# Mutating a nanobody against a mycobacterial YCII-related protein

The target is a YCII-related domain-containing protein from Mycobacterium, possibly one domain of it: MAEFVFAYRMPENYQMGETDVREAWQAWFAGMGEDLLDMGKPAAAAETVGRCGNATWLGGFSIIRANSAEKALEIARRCPGLASGGGVEVATLLDLR

The starting nanobody, numbered sequentially along its chain, is: EVQLVESGGGLVQAGGSLRLSCAASGSVSSDDVMGWYRQAPGKQRVVVASISYAGFTLYSNSVKGRFTISRDNAKNTVYLQMNSLKPEDTAVYYCWLQRGWFESYWGQGTQVTVSS

In silico complex, binder last:
Amino acid sequence: MAEFVFAYRMPENYQMGETDVREAWQAWFAGMGEDLLDMGKPAAAAETVGRCGNATWLGGFSIIRANSAEKALEIARRCPGLASGGGVEVATLLDLR
Amino acid sequence: EVQLVESGGGLVQAGGSLRLSCAASGSVSSDDVMGWYRQAPGKQRVVVASISYAGFTLYSNSVKGRFTISRDNAKNTVYLQMNSLKPEDTAVYYCWLQRGWFESYWGQGTQVTVSS
């Protein structure tokens, strides 16, 4: 199994704390079960240096495992952030030592 | 449980200054990020500034250099000093507190109106 980072991109108009949005995120995380290796942390007040795009801001990250990149993308497509106008950057984590 | 109470809004001429305050009550934690959002008439609510318990600050580009966020951890109070105000800064300003992934708290909002 490979490990992937999910980096959550939020639109500027995103409002945290709405009950149905919160419940959707909780259910999505719960649905991953043990494949959610690290729920990660939310982020706020993000700022950029260099070329990072300008339509969204970094709203947090998680680390997940999946059997393939295709499966990781299937999980990401169900992220509640997409319905809010955000996105998920999905990248394979490299095992370095 | 956290409650947020804003104050300090009002009417001011362009080029003027205002200072907003937001007092947090209840169970406030050193892991909490506090800040300000604003909503202009007919527009979406957008971030203005935030500050961590440790005092790290971030600002939206539209207010950088003119607004200063600060906090007094002993009073659980955050401040927004707004200088060089423009008519475009006219909005309802909302105090905001974020705890972890799932806990956001909002104040009732305070109106800031900047006249030319």

Every structure and binding outcome here is a computed prediction, and none has been measured.

## Trial 1: W101L

Which way does W101L move binding? Downward, by prediction. The binder's Trp101, in CDR3, rests against the target's Tyr8, Phe29 and the loop from Met39 to Pro42, and hydrogen-bonds to the Gly40 backbone. With leucine, no reliable complex emerges. Leucine is smaller and lacks the ring NH, so it probably cannot replace either interaction.

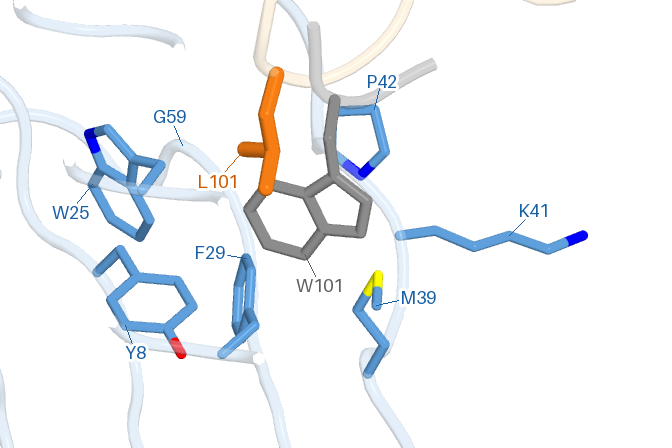
W101L near the target's Tyr8, Phe29, Met39 and Pro42, with the old side chain gray, the new one orange and target residues blue. Only one of the repeated predictions is pictured each time, with dashes for its possible hydrogen bonds; the text goes by what most predictions agree on, which may be fewer bonds.

## Trial 2: M34I/Q98V

Does M34I/Q98V reduce binding? Yes, it is predicted to. The binder's Met34, in CDR1, has no consistent target contact, while its Gln98, in CDR3, touches the target's Met16. The variant's position is uncertain. Two β-branched side chains might disturb the nanobody's loops, but neither can be singled out.

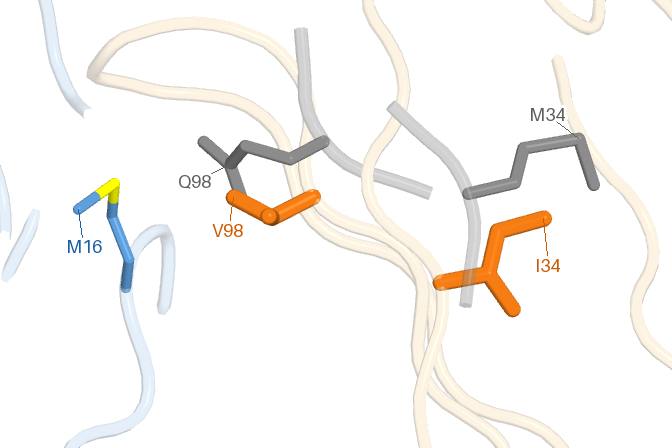
Q98V and M34I, with the target's Met16.

## Trial 3: L58F/G100S

Does L58F/G100S bind more tightly than the best design so far? No, less tightly in the prediction. The binder's Leu58, in CDR2, grazes the target's Ala45, and its Gly100, in CDR3, grazes the target's Pro42. The variant finds no convincing placement, a loss that such faint contacts do not explain.

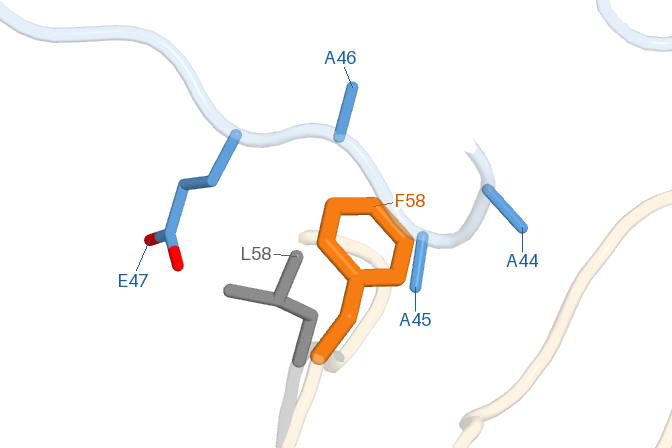
L58F laid onto the earlier design's pose, beside target residues Ala44 to Glu47.

## Trial 4: S50A/G100Y

Is S50A/G100Y a stronger binder than the best design so far? No, it is predicted to be weaker. The binder's Ser50, in CDR2, only brushes the target's Ala45, and the new contacts are unresolved. Alanine merely removes a hydroxyl, whereas tyrosine puts a large ring beside the binder's Trp101, making it the likelier suspect.

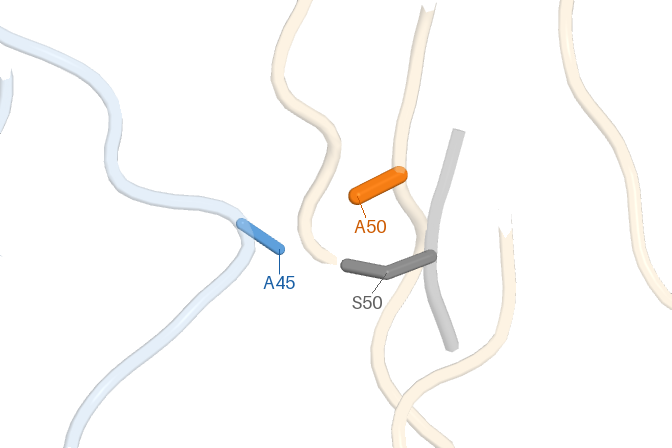
S50A beside the target's Ala45.

## Trial 5: L58Q/W101Y

What is L58Q/W101Y likely to do to binding? Diminish it, the prediction says, and no dependable arrangement appears. Tyrosine keeps binder position 101 aromatic, but may not reach from the target's Tyr8 and Phe29 to Gly40 as tryptophan does. The polar glutamine at binder position 58 could also contribute.

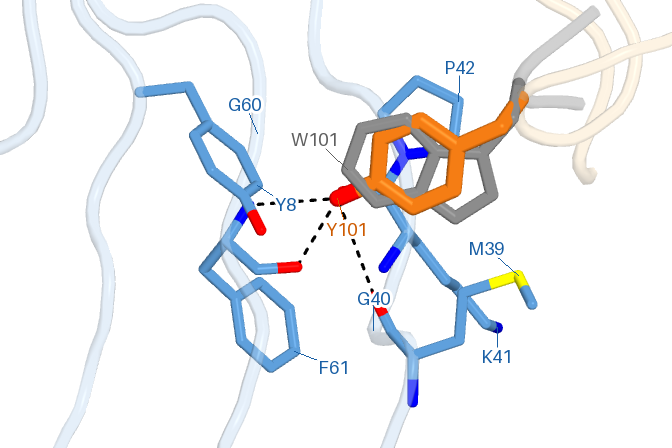
W101Y near the target's Tyr8 and Met39 to Pro42.

## Trial 6: L58F/G100A

After L58F/G100A, how well does the nanobody bind? Less well than before, as computed, with its placement again in doubt. Even a methyl group restricts the backbone shapes open to glycine, which could matter beside the target's Pro42. Yet this trial shares L58F with trial 3, so the phenylalanine remains a possible cause.

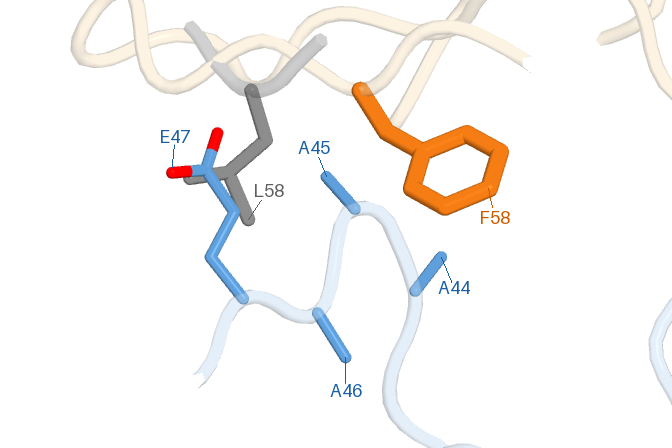
L58F beside target residues Ala44 to Glu47.

## Trial 7: G100F/W101L

In which direction does G100F/W101L shift binding? The predicted shift is downward, and the complex is poorly defined. W101L is already unfavorable alone, and a ring one position earlier evidently does not make up for the tryptophan's contacts with the target's Tyr8 and Phe29.

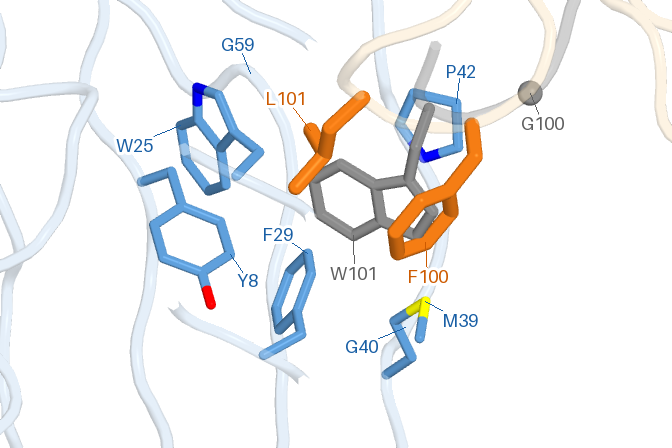
W101L and G100F near the target's Tyr8, Trp25, Phe29 and Pro42.

## Trial 8: Q98V/E103D

Does Q98V/E103D weaken binding? Yes, according to the prediction, which settles on no clear complex. The binder's Glu103, in CDR3, has no lasting target contact, and aspartate keeps its charge. Suspicion falls on Q98V, shared with trial 2, which alters a side chain touching the target's Met16, but it is never tested alone.

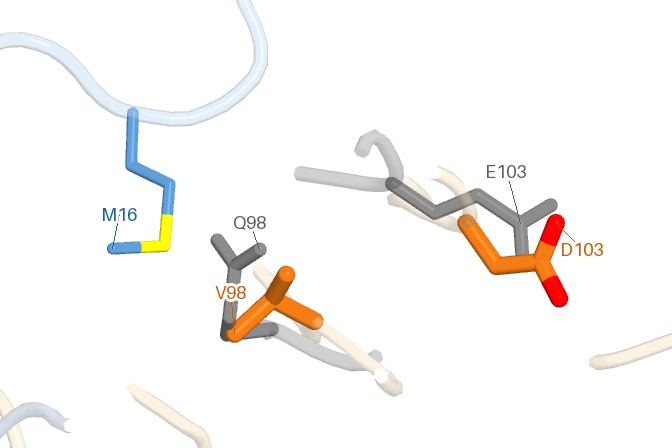
Q98V and E103D, with the target's Met16.

## Trial 9: G100D/F102L

Does G100D/F102L hold the target more tightly than the best design so far? No, the modelled hold is looser. The binder's Phe102, in CDR3, lies against a target helix at Arg22, Trp25, Gln26 and Phe29. The variant cannot be placed with confidence. Leucine gives up the flat ring, and aspartate brings charge near the target's Pro42, so either could be costly.

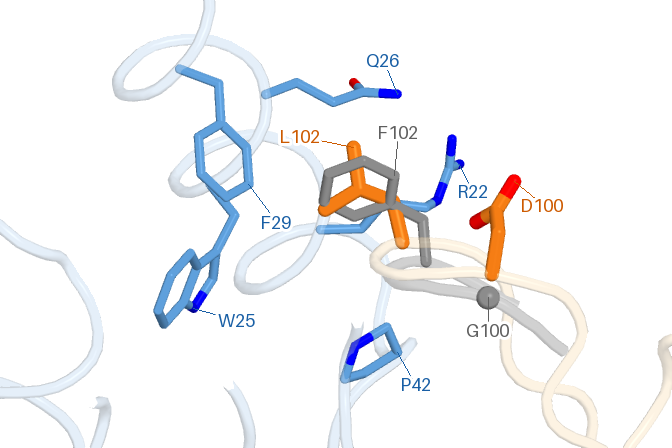
F102L and G100D with the target's Arg22, Trp25, Gln26, Phe29 and Pro42.

## Trial 10: S50I/G100T

Is S50I/G100T stronger than the best design so far? No, it is computed to be weaker, with no trustworthy fit. Isoleucine might crowd the target's Ala45. Meanwhile, every replacement of the binder's Gly100 has come with a loss, suggesting that CDR3 needs glycine's flexibility, although each had a partner mutation.

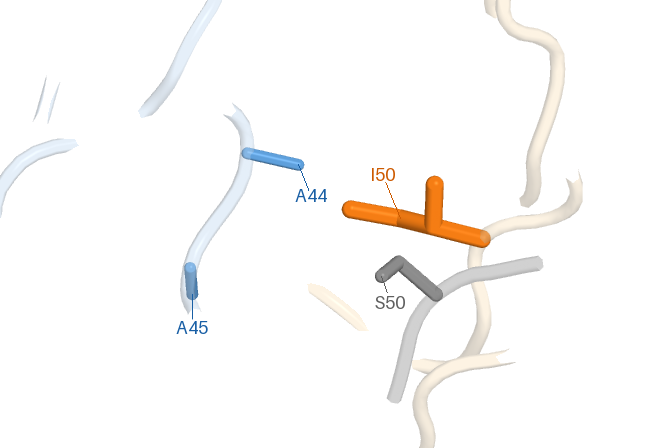
S50I beside the target's Ala44 and Ala45.

## Trial 11: S50A

What is S50A alone likely to do to binding? Very little, by prediction. The binder's Ala50 sits more snugly on the target's Ala45, and its framework residues Arg45, Val46 and Val47 gain contacts with the target's Met16, Asn13 and Glu12, respectively. These bring no clear benefit, so the starting design stays. The result does point to G100Y as the liability in trial 4.

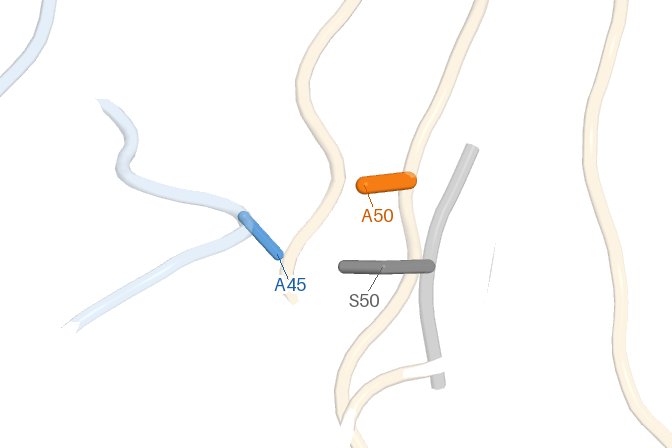
S50A next to the target's Ala45.

## Trial 12: S104Y

After S104Y, how well does the nanobody bind? About as well as before, in the prediction. The binder's Ser104, in CDR3, skims the target's Met16 and Gly17, while tyrosine lies against both. The binder's Val46 also meets the target's Asn13. There seems to be room for a ring here, but the mutation is not kept.

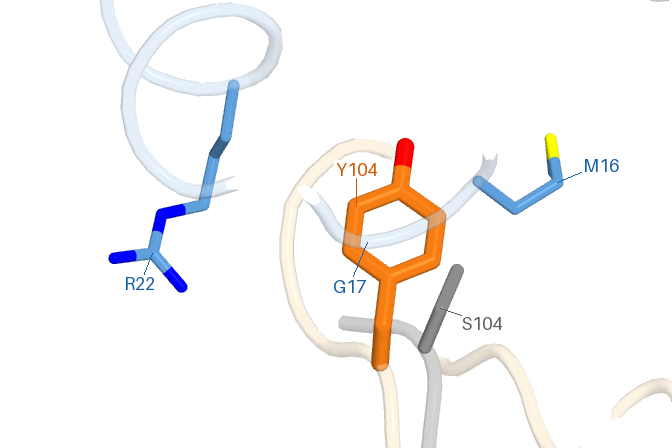
S104Y with the target's Met16, Gly17 and Arg22.

## Trial 13: S50N/S104W

Which way does S50N/S104W move binding? Upward, by prediction, and it becomes the best design so far. Where the serines made only glancing contact, the binder's Asn50 presses on the target's Ala45 and hydrogen-bonds to its backbone, and Trp104 covers the target's Met16 and Gly17. The binder's Val46 and Val47 engage the target's Asn13 and Glu12, while its Gln98 leaves Met16.

A short polar side chain plausibly suits exposed backbone, and a broad ring suits methionine and glycine. The two mutations cannot be credited separately.

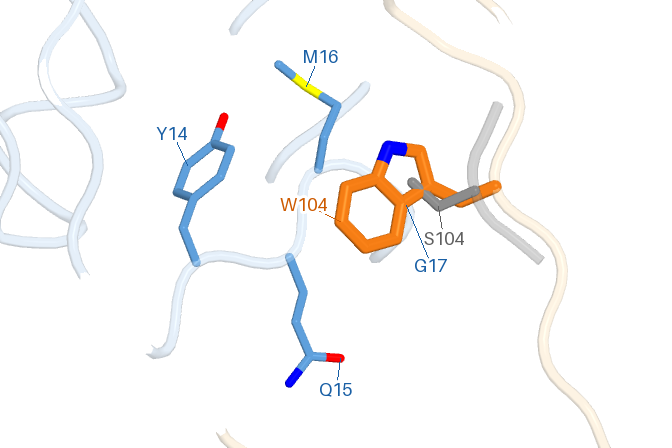
S104W against target residues Tyr14 to Gly17.

## Trial 14: I51V/F102H

Does I51V/F102H reduce binding? Yes, it is expected to. Valine at binder position 51, in CDR2, loses isoleucine's faint touch on the target's Ala45. The binder's His102 keeps the target's Arg22, Gln26 and Phe29 and adds a hydrogen bond to Gln26, but loses Trp25. That bond may be poor compensation for a smaller, more polar ring, though I51V could share the cost.

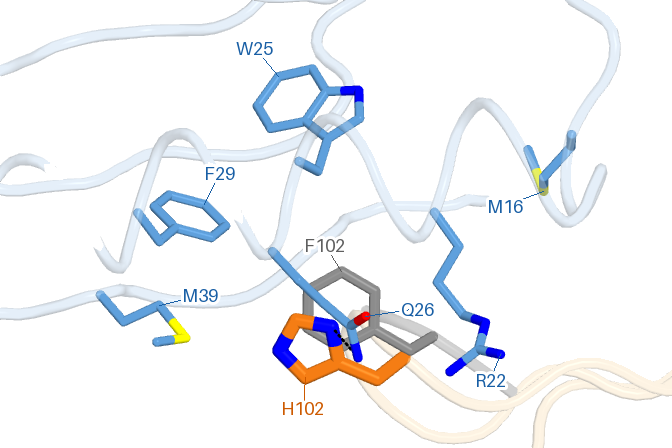
F102H with the target's Arg22, Trp25, Gln26 and Phe29.

## Trial 15: W101V/W104L

Does W101V/W104L bind more tightly than the best design so far? No, far less tightly in the prediction, and no credible complex forms. The binder loses one ring from the target's Tyr8 and Phe29 and another from Met16 and Gly17. Valine and leucine remain hydrophobic but probably cover too little surface.

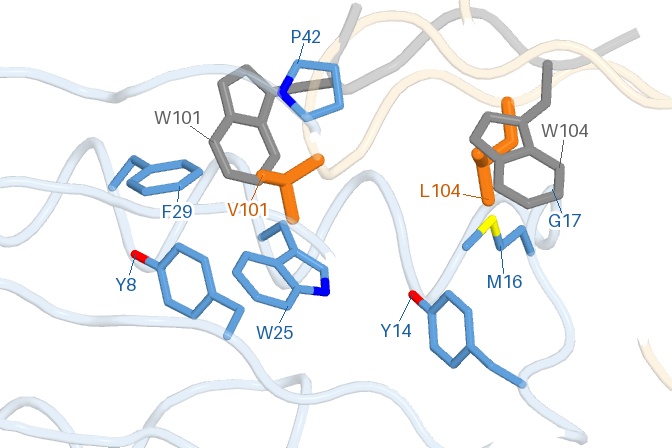
W101V and W104L near the target's Tyr8, Met16, Gly17, Phe29 and Pro42.

## Trial 16: F102S

Is F102S a stronger binder than the best design so far? No, it is predicted to be far weaker, and its position becomes unreliable. This single mutation isolates the binder's Phe102: small, polar serine presumably leaves the target helix around Trp25 and Phe29 uncovered. A need for a large nonpolar ring also fits the leucine and histidine variants.

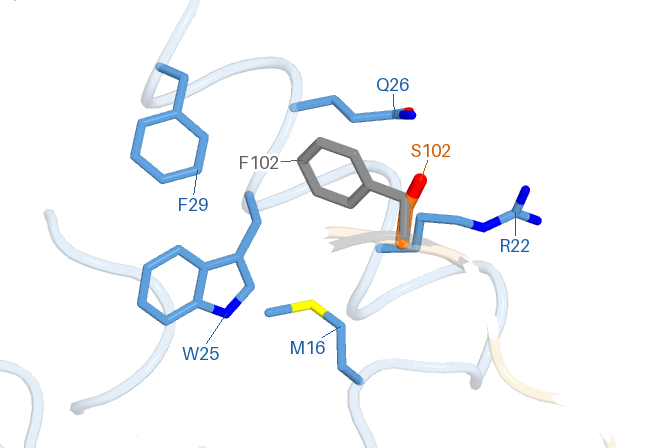
F102S laid onto the earlier design's pose, near the target's Arg22, Trp25, Gln26 and Phe29.

## Trial 17: L58R

What is L58R likely to do to binding? Enhance it, the prediction says, so it is carried forward. The binder's Leu58 by now rests on the target's Ala45 and Trp57, and arginine keeps both contacts. The binder's Phe56 gains the target's Glu47, and its Val47 switches a backbone hydrogen bond from the target's Glu12 to Asn13.

Arginine's positive charge, which the earlier phenylalanine and glutamine lack, may suit the nearby target glutamates, although no salt bridge appears.

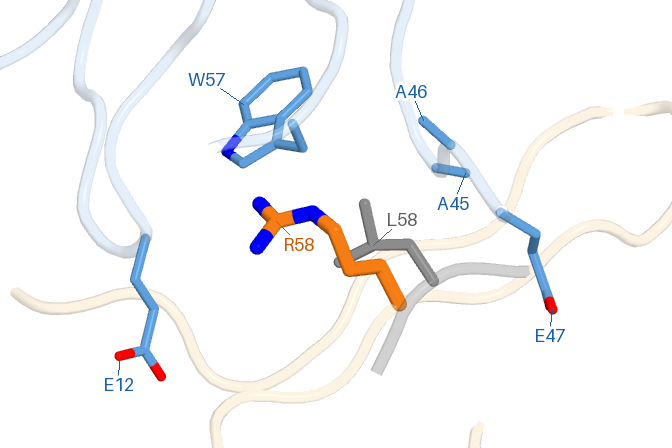
L58R with the target's Glu12, Ala45, Glu47 and Trp57.

## Trial 18: N50T/F56I

After N50T/F56I, how well does the nanobody bind? Better than before, as computed, and both mutations stay. The binder's Thr50 trades asparagine's contact with the target's Ala45 for a hydrogen bond to the Ala44 backbone. Its Ile56, in CDR2, keeps the target's Ala45 and Glu47 and adds Ala46.

The binder's Arg58 and Trp96 also reach the target's Ala44, and its Trp101 reaches Met16, while its Tyr37 loses a hydrogen bond to the target's Tyr14. Smaller side chains may let CDR2 settle closer to this alanine-rich loop, but neither mutation is tested alone.

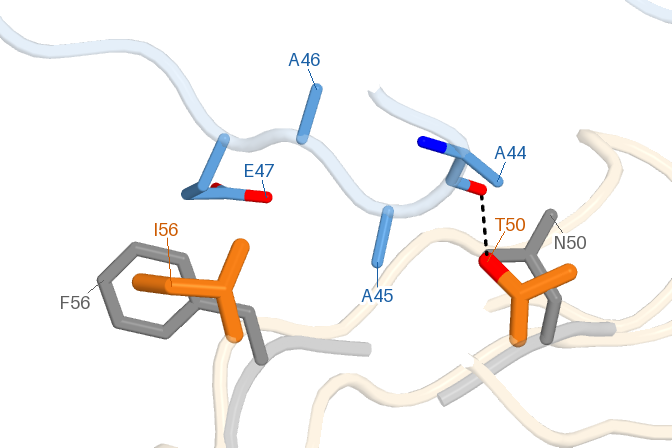
F56I and N50T along target residues Ala44 to Glu47.

## What this target wants from a binder

The best design overall carries S50T/F56I/L58R/S104W. It is predicted to bind far better than the start, with moderate confidence in its interface.

Its sequence is: EVQLVESGGGLVQAGGSLRLSCAASGSVSSDDVMGWYRQAPGKQRVVVATISYAGITRYSNSVKGRFTISRDNAKNTVYLQMNSLKPEDTAVYYCWLQRGWFEWYWGQGTQVTVSS

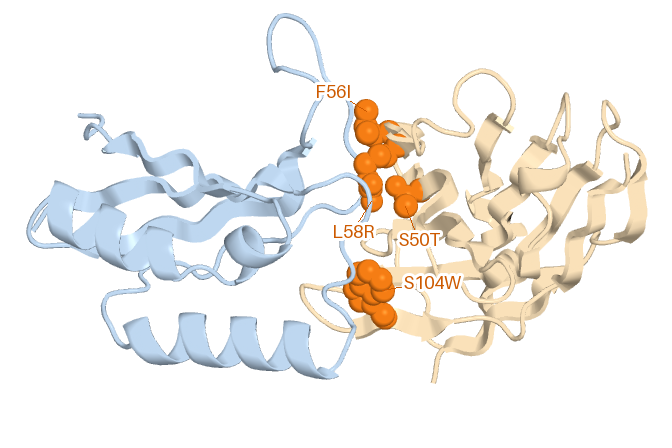
The final complex, with the target pale blue, the binder pale orange and side chains that differ from the start as orange spheres.

The predictions favor large aromatic side chains in CDR3: Trp101 against the target's Tyr8, Phe29 and Met39 to Pro42, and Phe102 against the helix around Trp25. The binder's Trp104 fits over the target's Gln15 to Gly17, though its own contribution is not isolated.

In CDR2, they favor a small hydrogen-bonding residue at 50 and a compact hydrophobic one at 56, both along the target's Ala44 to Glu47 loop. Arginine is favored at 58, where it finally rests on the target's Trp57 and hydrogen-bonds to the Glu12 and Ala44 backbones. The binder's framework residues 37, 45 to 47, 60 and 61 complete the interface along the target's Glu12 to Gln15.

The predictions disfavor shrinking the rings at binder positions 101 and 102. They also argue against replacing Gly100 or putting valine at 98, though that evidence comes from paired mutations.